Fitting a nanobody to a nuclear transport factor 2 family protein

A site that mixes oily side chains with charged and polar ones poses a chemical problem: a binder must cover the nonpolar surface without stranding polar groups away from water. The target here, a nuclear transport factor 2 family protein from Kineosporia, presents such a site. All structures and outcomes below are computed predictions, not experimental measurements.

Target sequence: MMSSVLEDLVQASTVSPVAMREVLARYLADEIEVRHQPADPTDGVYPAKTLLEALAQREELFTTLMPDYAETSRVSGDGDEITVELNLTGTLPDGTAIDVRGTDVVLVREGRIVRLTGSFDAEQMRPLVQALQG

Starting nanobody: QVQLVESGGGLVQAGGSLRLSCAASGYVKSINFMGWYRQAPGKERELVAGIFTGDGYTYYADSVKGRFTISRDNAKNTVYLQMNSLKPEDTAVYYCAAILAVNGYVEYWGQGTQVTVSS

Structure prediction before any mutation:
Amino acid sequence: MMSSVLEDLVQASTVSPVAMREVLARYLADEIEVRHQPADPTDGVYPAKTLLEALAQREELFTTLMPDYAETSRVSGDGDEITVELNLTGTLPDGTAIDVRGTDVVLVREGRIVRLTGSFDAEQMRPLVQALQG
Amino acid sequence: QVQLVESGGGLVQAGGSLRLSCAASGYVKSINFMGWYRQAPGKERELVAGIFTGDGYTYYADSVKGRFTISRDNAKNTVYLQMNSLKPEDTAVYYCAAILAVNGYVEYWGQGTQVTVSS
Repeated sequence: MMSSVLEDLVQASTVSPVAMREVLARYLADEIEVRHQPADPTDGVYPAKTLLEALAQREELFTTLMPDYAETSRVSGDGDEITVELNLTGTLPDGTAIDVRGTDVVLVREGRIVRLTGSFDAEQMRPLVQALQG
Repeated sequence: QVQLVESGGGLVQAGGSLRLSCAASGYVKSINFMGWYRQAPGKERELVAGIFTGDGYTYYADSVKGRFTISRDNAKNTVYLQMNSLKPEDTAVYYCAAILAVNGYVEYWGQGTQVTVSS
């Protein structure tokens, strides 16, 4: 027995979002199902590298908008279904504080991540969405 | 703050071609996916073709594979949908979308353009 997806995610969550993405890169199946709660027009099956690039782009966007942007996580669950609780924080250019909670559910099959289902609190997300829309 | 300008719809005979375009302007860094969705009367809106701005990955619905091609001009933040071998079942309003994919926080939609394919 070597590390599991759960064990590696737990450890990476104490380090950084980059460490978390590195664990994803190690364990994602070649194609990954991406879902949202509620459903999003772009839900579907994508190559692992497409997902990883999209996540990196999101972090860059938020860091550009909010230089103090930070993301923390807490990982729980079992070997087949892992919950990643996320907390996004930062300060918008107008001084508004952002403190958004989200959840990703990671589905594991045969040691590989095959599905991610994500959501963020809509009320907490609204100021960020408005800033991105203008 | 993203504005979308669509063009290219119209009436065409079955077997014909049309090219749709959609230019995005404004705060384009807030998007990582651009695509075309369509909605026929009485049907749900469906993703037809899309492209991720980061790695350039393209998606096509099974119903259009081999007939439709999406492309992107990065310098102009413009996507194009070349629609060849059109069939009556392709008749729909086609909507351009610019989206922050993977968590769908930000979505911009065009006004839609009618594509009608006659037999």

The binder begins with CDR1 near target T42, L61 and L132, CDR2 along target Y46, P47, T50 and Q57, and CDR3 reaching target H36, P41, F120, M125, L132 and Q133. Each trial mutates the baseline, meaning the best design so far. Mutated residues always belong to the binder, and the residues they contact belong to the target.

Trial 1 is F33->S + D55->T + Y105->F. F33 rests on target T42, D55 hydrogen-bonds to T50, and Y105 lies against F120 and M125. Applied to this binder, the set is predicted to be severely detrimental to binding. No reliable pose emerges, so the contacts cannot show which mutation is responsible.

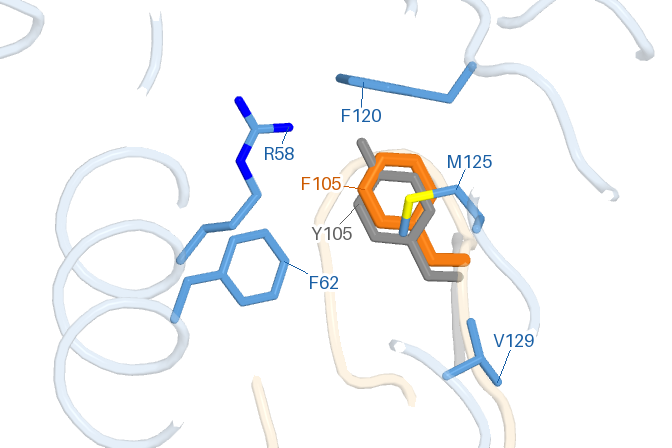
Y105->F near target R58, F62, F120, M125 and V129, with the old side chain gray, the new one orange and target residues blue. Each close-up shows one of several predicted models, with close polar atoms joined by dashes; the description keeps to bonds found in a majority of the models.

Trial 2 is S30->L + A101->T + Y105->A + Y108->S. S30 touches target L61, A101 has no steady partner, Y105 covers F120 and M125, and Y108 hydrogen-bonds to the L132 backbone. Under these mutations, predicted affinity moves sharply downward. The binder's placement becomes uncertain. Losing the Y105 ring may remove useful packing, but that mutation is not isolated.

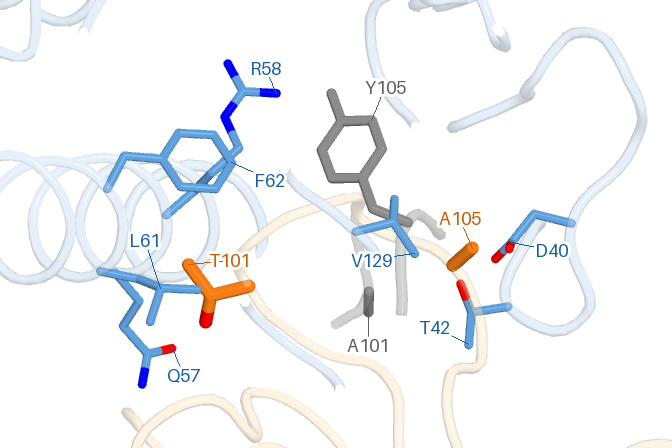
Y105->A and A101->T, laid onto the baseline pose, near target D40, Q57, R58, F62 and V129.

Trial 3 is F52->W + T53->I + D55->T + Y57->G. F52 and Y57 lie against target Y46 and T50, while T53 and D55 hydrogen-bond to Q57 and T50 respectively. Compared with the baseline, predicted binding is far worse. Again there is no dependable pose, perhaps because CDR2's aromatic and polar contacts are disturbed together.

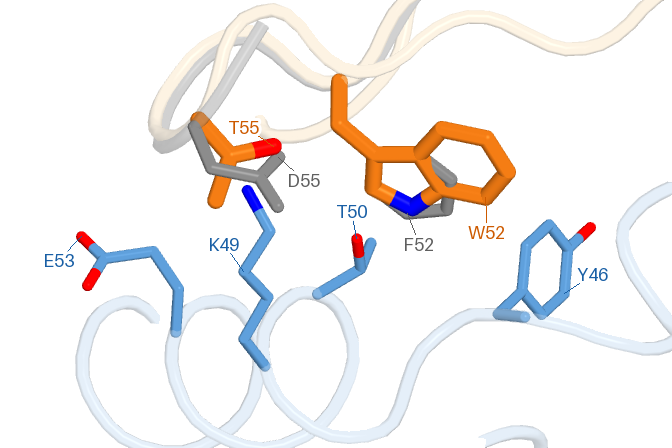
F52->W and D55->T, laid onto the baseline pose, near target Y46, K49, T50 and E53.

Trial 4 is S30->F + N32->Y + E107->I. S30 touches target L61, N32 grazes A54 and Q57, and E107 sits on P41 near the similarly negative D40. The combination is predicted to benefit binding and becomes the baseline. F30 spans target L61 and T64, Y32 meets A54 and hydrogen-bonds to T42, and I107 keeps P41. Added packing and relief of charge repulsion probably outweigh contacts lost around target L132 and Q133, though the credit cannot be divided.

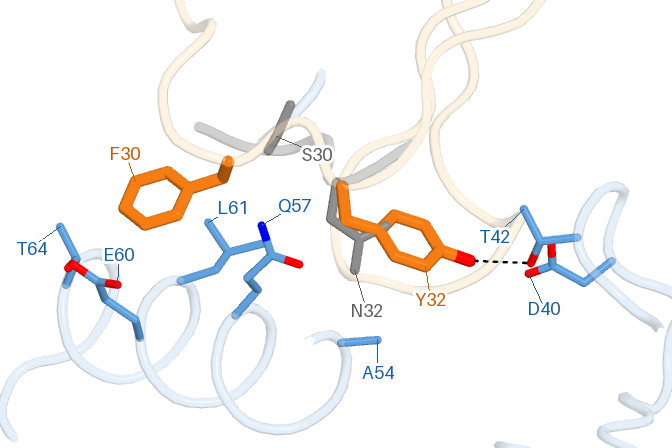
S30->F and N32->Y beside target T42, A54, Q57, L61 and T64.

Trial 5 is G54->N, at a glycine that only brushes target E53 and Q57. Under this mutation, modelled affinity moves downward. N54 contacts E53 and hydrogen-bonds to Q57, but binder T53 loses its own bond to Q57, and binder D55 leaves the target T50 backbone and approaches negative E53. A side chain here seems to displace its neighbors.

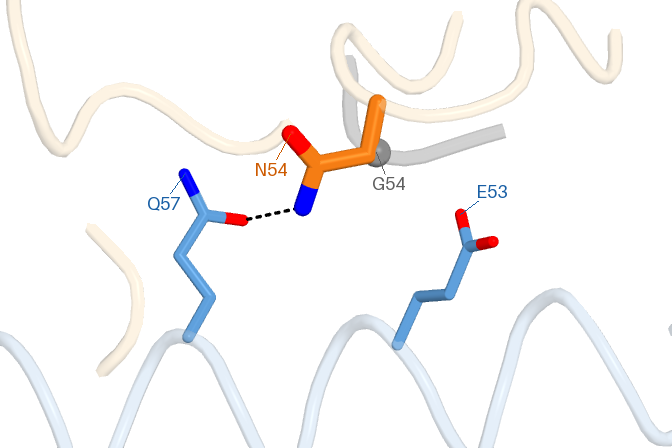
G54->N beside target E53 and Q57.

Trial 6 is V106->P. The valine nestles against target V129, L132 and Q133. Against the baseline, computed binding is worse. Proline keeps L132 and Q133 but misses V129, and nearby CDR3 contacts shift. Its ring restricts the backbone, which may spoil the fit to this helix.

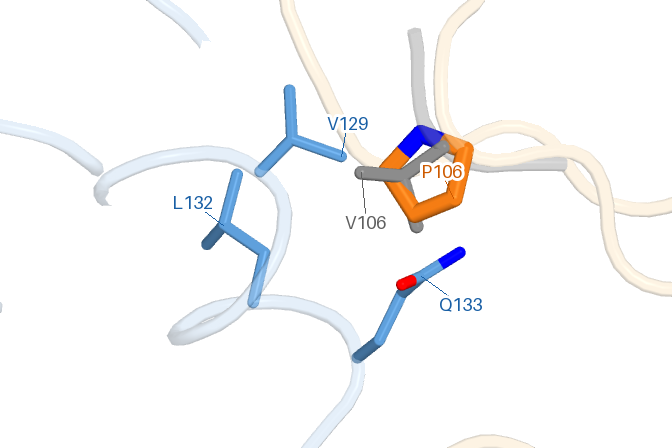
V106->P beside target V129, L132 and Q133.

Trial 7 is G54->K + I99->N + Y108->M. G54 skims target E53 and Q57, I99 rests on P41, and Y108 bonds to the L132 backbone. These mutations are predicted to be detrimental to binding. K54 touches E53 without forming a salt bridge, N99 leaves P41, and M108 leans on Q133. Binder D55 again loses its bond to the target T50 backbone, suggesting the same crowding as in trial 5.

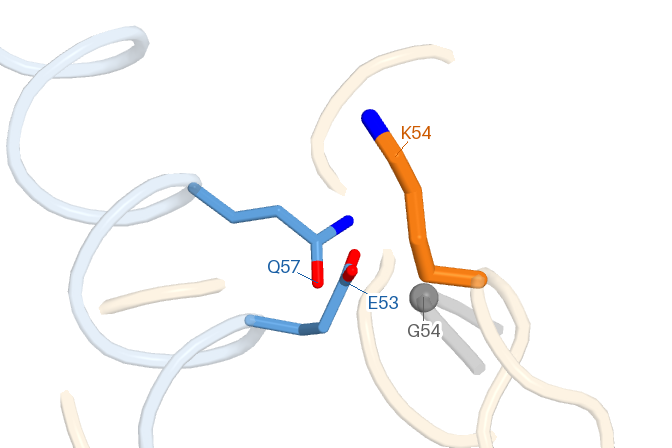
G54->K beside target E53 and Q57.

Trial 8 is F30->H, replacing the ring on target L61 and T64. Predicted affinity hardly moves, and F30 stays. Histidine lies against E60 and L61, so a more polar ring apparently serves about as well at this partly charged patch.

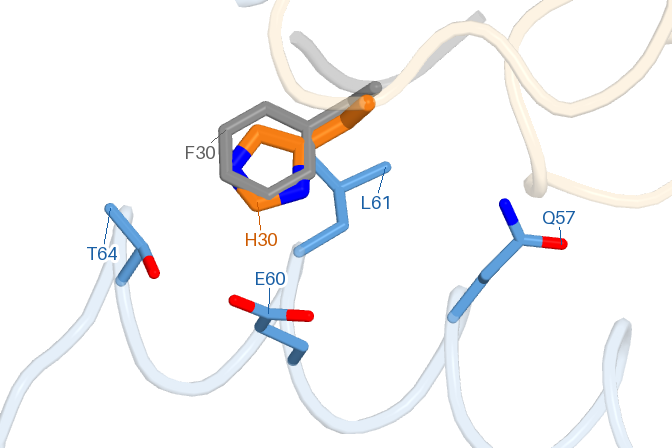
F30->H beside target Q57, E60, L61 and T64.

Trial 9 is F30->S + Y32->G + V106->D. F30 covers target L61 and T64, Y32 engages T42 and A54, and V106 meets V129, L132 and Q133. Relative to the baseline, expected binding is far worse. S30 now bonds to the L132 backbone, hinting at a shifted loop, and G32 makes almost no contact. D106 hydrogen-bonds to Q133 but puts a charge against oily V129. Both the missing rings and the cost of stripping water from a carboxylate could contribute.

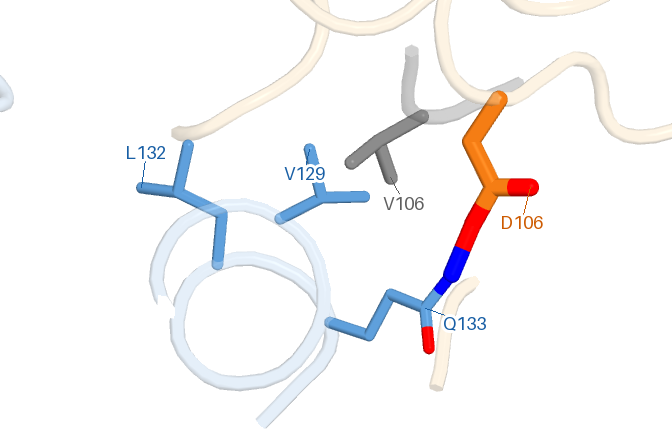
V106->D beside target V129, L132 and Q133.

Trial 10 is Y32->Q. The tyrosine hydrogen-bonds to target T42 and touches A54. The mutation is predicted to be neutral for binding and is not kept. Glutamine stays on A54 and bonds to its backbone, plausibly trading one polar contact for a comparable one.

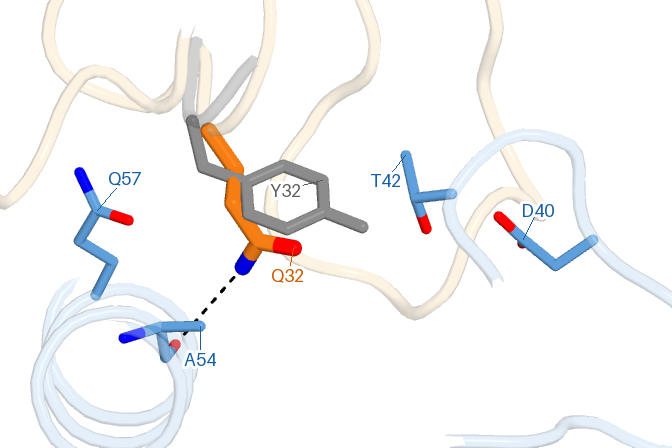
Y32->Q near target D40, T42, A54 and Q57.

Trial 11 is F52->L + G54->H + N103->R. F52 contacts target T42, Y46 and T50, G54 lies just at E53 and Q57, and N103 touches H36. Under this set, computed affinity falls steeply. With no trustworthy pose the cause stays open, although replacing G54 has already proved unfavorable on its own.

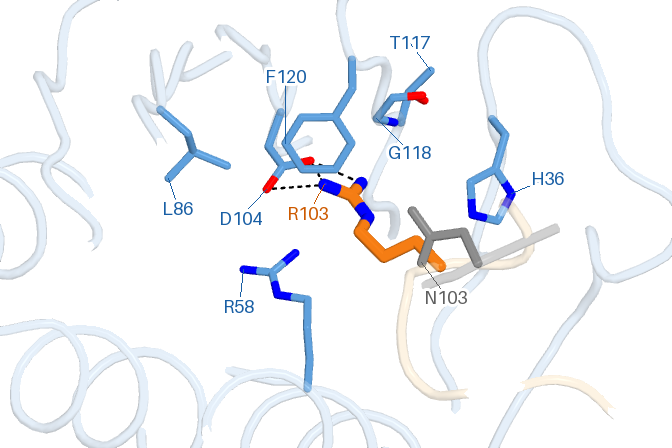
N103->R near target H36, R58, D104 and F120.

Trial 12 is A101->S, at an alanine against target Q57 and R58. Predicted binding is about equivalent to the baseline, which keeps A101. Serine holds those contacts and adds L61. There seems to be room for the hydroxyl but little reward for it.

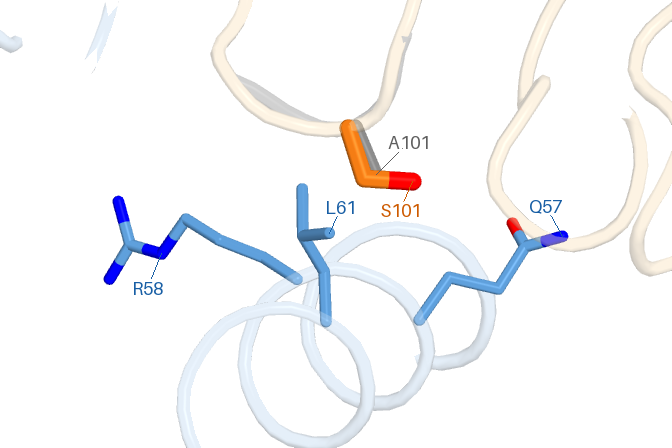
A101->S beside target Q57, R58 and L61.

Trial 13 is F52->W + T53->S + V102->I + V106->Y. F52 sits on target T42, Y46 and T50, T53 bonds to Q57, V102 touches F62 and L132, and V106 meets V129, L132 and Q133. Together they are predicted to be strongly detrimental to binding. S53 keeps its bond, but W52 loses T42, I102 moves to A54, L55 and R58, and Y106 loses L132. The larger aromatic rings may fit poorly, though no single cause is established.

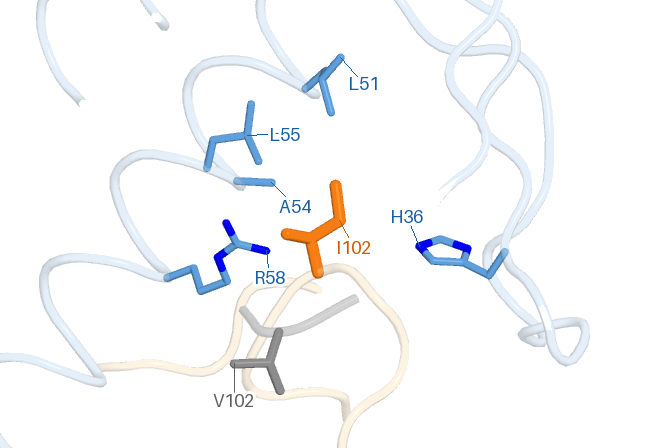
V102->I, with the old binder laid onto the new pose, near target A54, L55 and R58.

Trial 14 is Y27->F + F30->W + Y108->S. Y27 grazes target L132, F30 covers L61 and T64, and Y108 bonds to the L132 backbone. Modelled affinity stays about level, and the baseline stands. F27 remains marginal, W30 adds E60, and S108 loses steady contact. Either the Y108 bond matters little or the other mutations compensate.

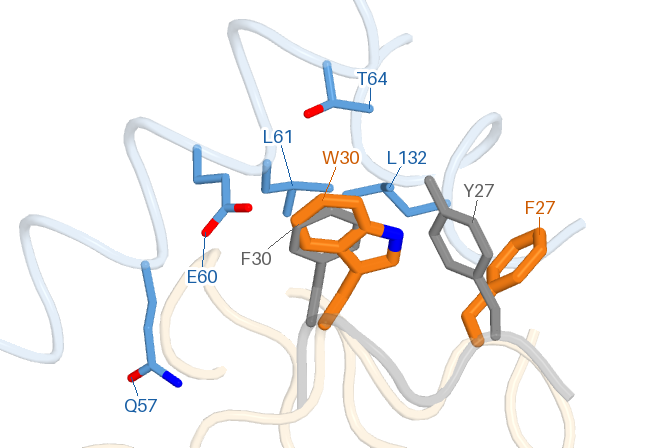
F30->W and Y27->F near target E60, L61, T64 and L132.

Trial 15 is A101->N + Y105->I + I107->L + Y108->Q. A101 touches target Q57 and R58, while Y105 bonds to the F120 backbone and contacts F120, M125 and V129. I107 rests on P41, and Y108 bonds to the L132 backbone. Set against the baseline, predicted binding is worse. N101 bonds to the A54 backbone, I105 retains only V129, L107 moves to Q133, and Q108 disengages. Reduced coverage at binder position 105 is one plausible cause.

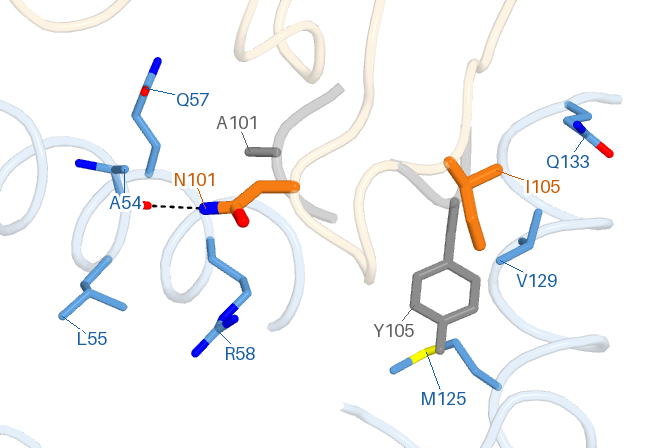
Y105->I and A101->N near target A54, Q57, R58, M125 and V129.

Trial 16 is G104->V. The glycine's backbone hydrogen-bonds to target D40. This mutation is predicted to be beneficial for binding and joins the baseline. Valine reaches target F62 and M125, while binder V102 gives up F62 and L132 and bonds through its backbone to target R58. The gain belongs to this mutation alone, probably because it fills a hydrophobic space that glycine cannot.

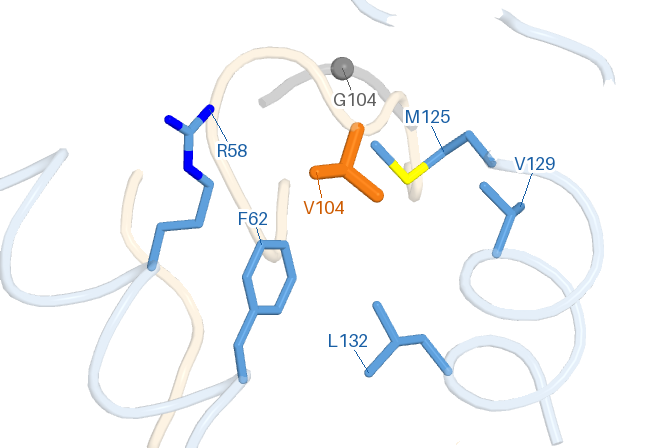
G104->V, with the old binder laid onto the new pose, near target R58, F62 and M125.

Trial 17 is T53->I + Y57->L + I99->S. T53 bonds to target Q57, Y57 lies across Y46, P47 and T50, and I99 touches P41. Under these mutations, expected affinity drops sharply. I53 and S99 have no steady partners, L57 loses T50, and binder D55 loses its bond to the target T50 backbone. Removing a hydroxyl and a broad ring likely loosens CDR2, consistent with trial 3.

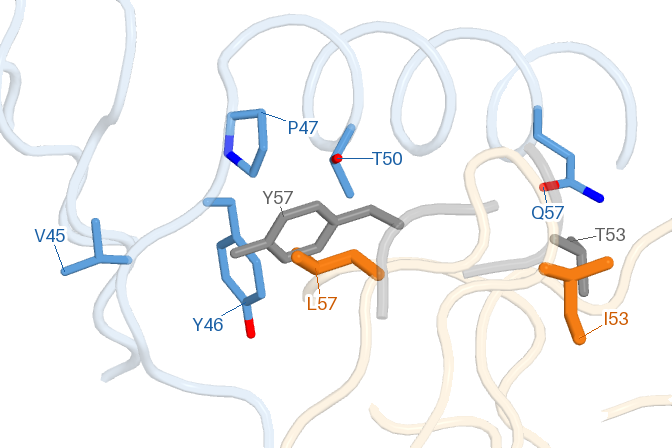
Y57->L and T53->I near target Y46, P47, T50 and Q57.

Trial 18 is V28->T + I99->D + N103->S + V106->I. V28 has no steady partner, and I99 touches target P41. N103 contacts H36 and F120 and bonds through its backbone to D40, while V106 meets V129, L132 and Q133. Compared with the baseline, predicted binding is better, and the set is kept. S103 hydrogen-bonds to H36 and retains F120, I106 lies on V129 and L132, and T28 and D99 make no lasting contact. Binder A101, V102 and V104 gain target F62, L55 and F120 respectively. A better-seated CDR3 may outweigh contacts lost at target T42, but no mutation can be credited separately.

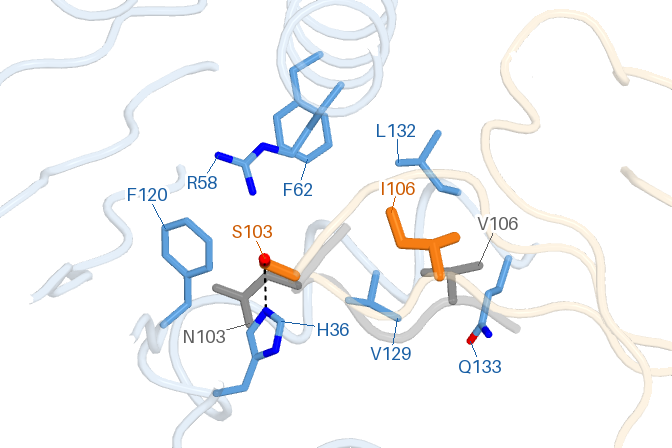
N103->S and V106->I near target H36, F120, V129 and L132.

The best design is that of trial 18, predicted to bind far better than the start. It carries V28->T + S30->F + N32->Y + I99->D + N103->S + G104->V + V106->I + E107->I, and its interface is modelled with confidence.

Final nanobody: QVQLVESGGGLVQAGGSLRLSCAASGYTKFIYFMGWYRQAPGKERELVAGIFTGDGYTYYADSVKGRFTISRDNAKNTVYLQMNSLKPEDTAVYYCAADLAVSVYIIYWGQGTQVTVSS

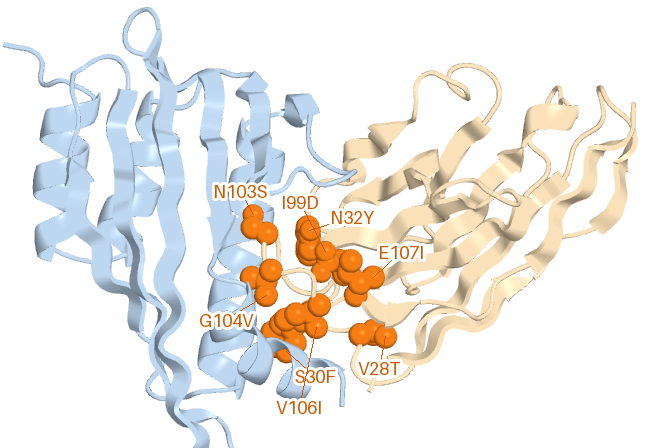
The final complex, with the target pale blue, the binder pale orange and side chains that differ from the start as orange spheres.

For this target, the predictions favor compact hydrophobic side chains in CDR3: valine at 104 against target F62, F120 and M125, and valine or isoleucine at 106 against target V129 and L132. Alanine or serine suits binder position 101. Serine at 103, bonded to target H36, and isoleucine in place of glutamate at 107 are supported only in combinations. In CDR1, several rings serve at 30 against target L61, and tyrosine or glutamine serves at 32 against target A54.

The predictions also favor leaving CDR2 intact, with aromatic F52 and Y57 on target Y46 and T50, T53 and D55 bonding to target Q57 and T50, and glycine at 54. They argue against a side chain at binder position 54 and proline at 106. Less certainly, since these come only with other mutations, they disfavor aspartate or tyrosine at 106 and replacing Y105.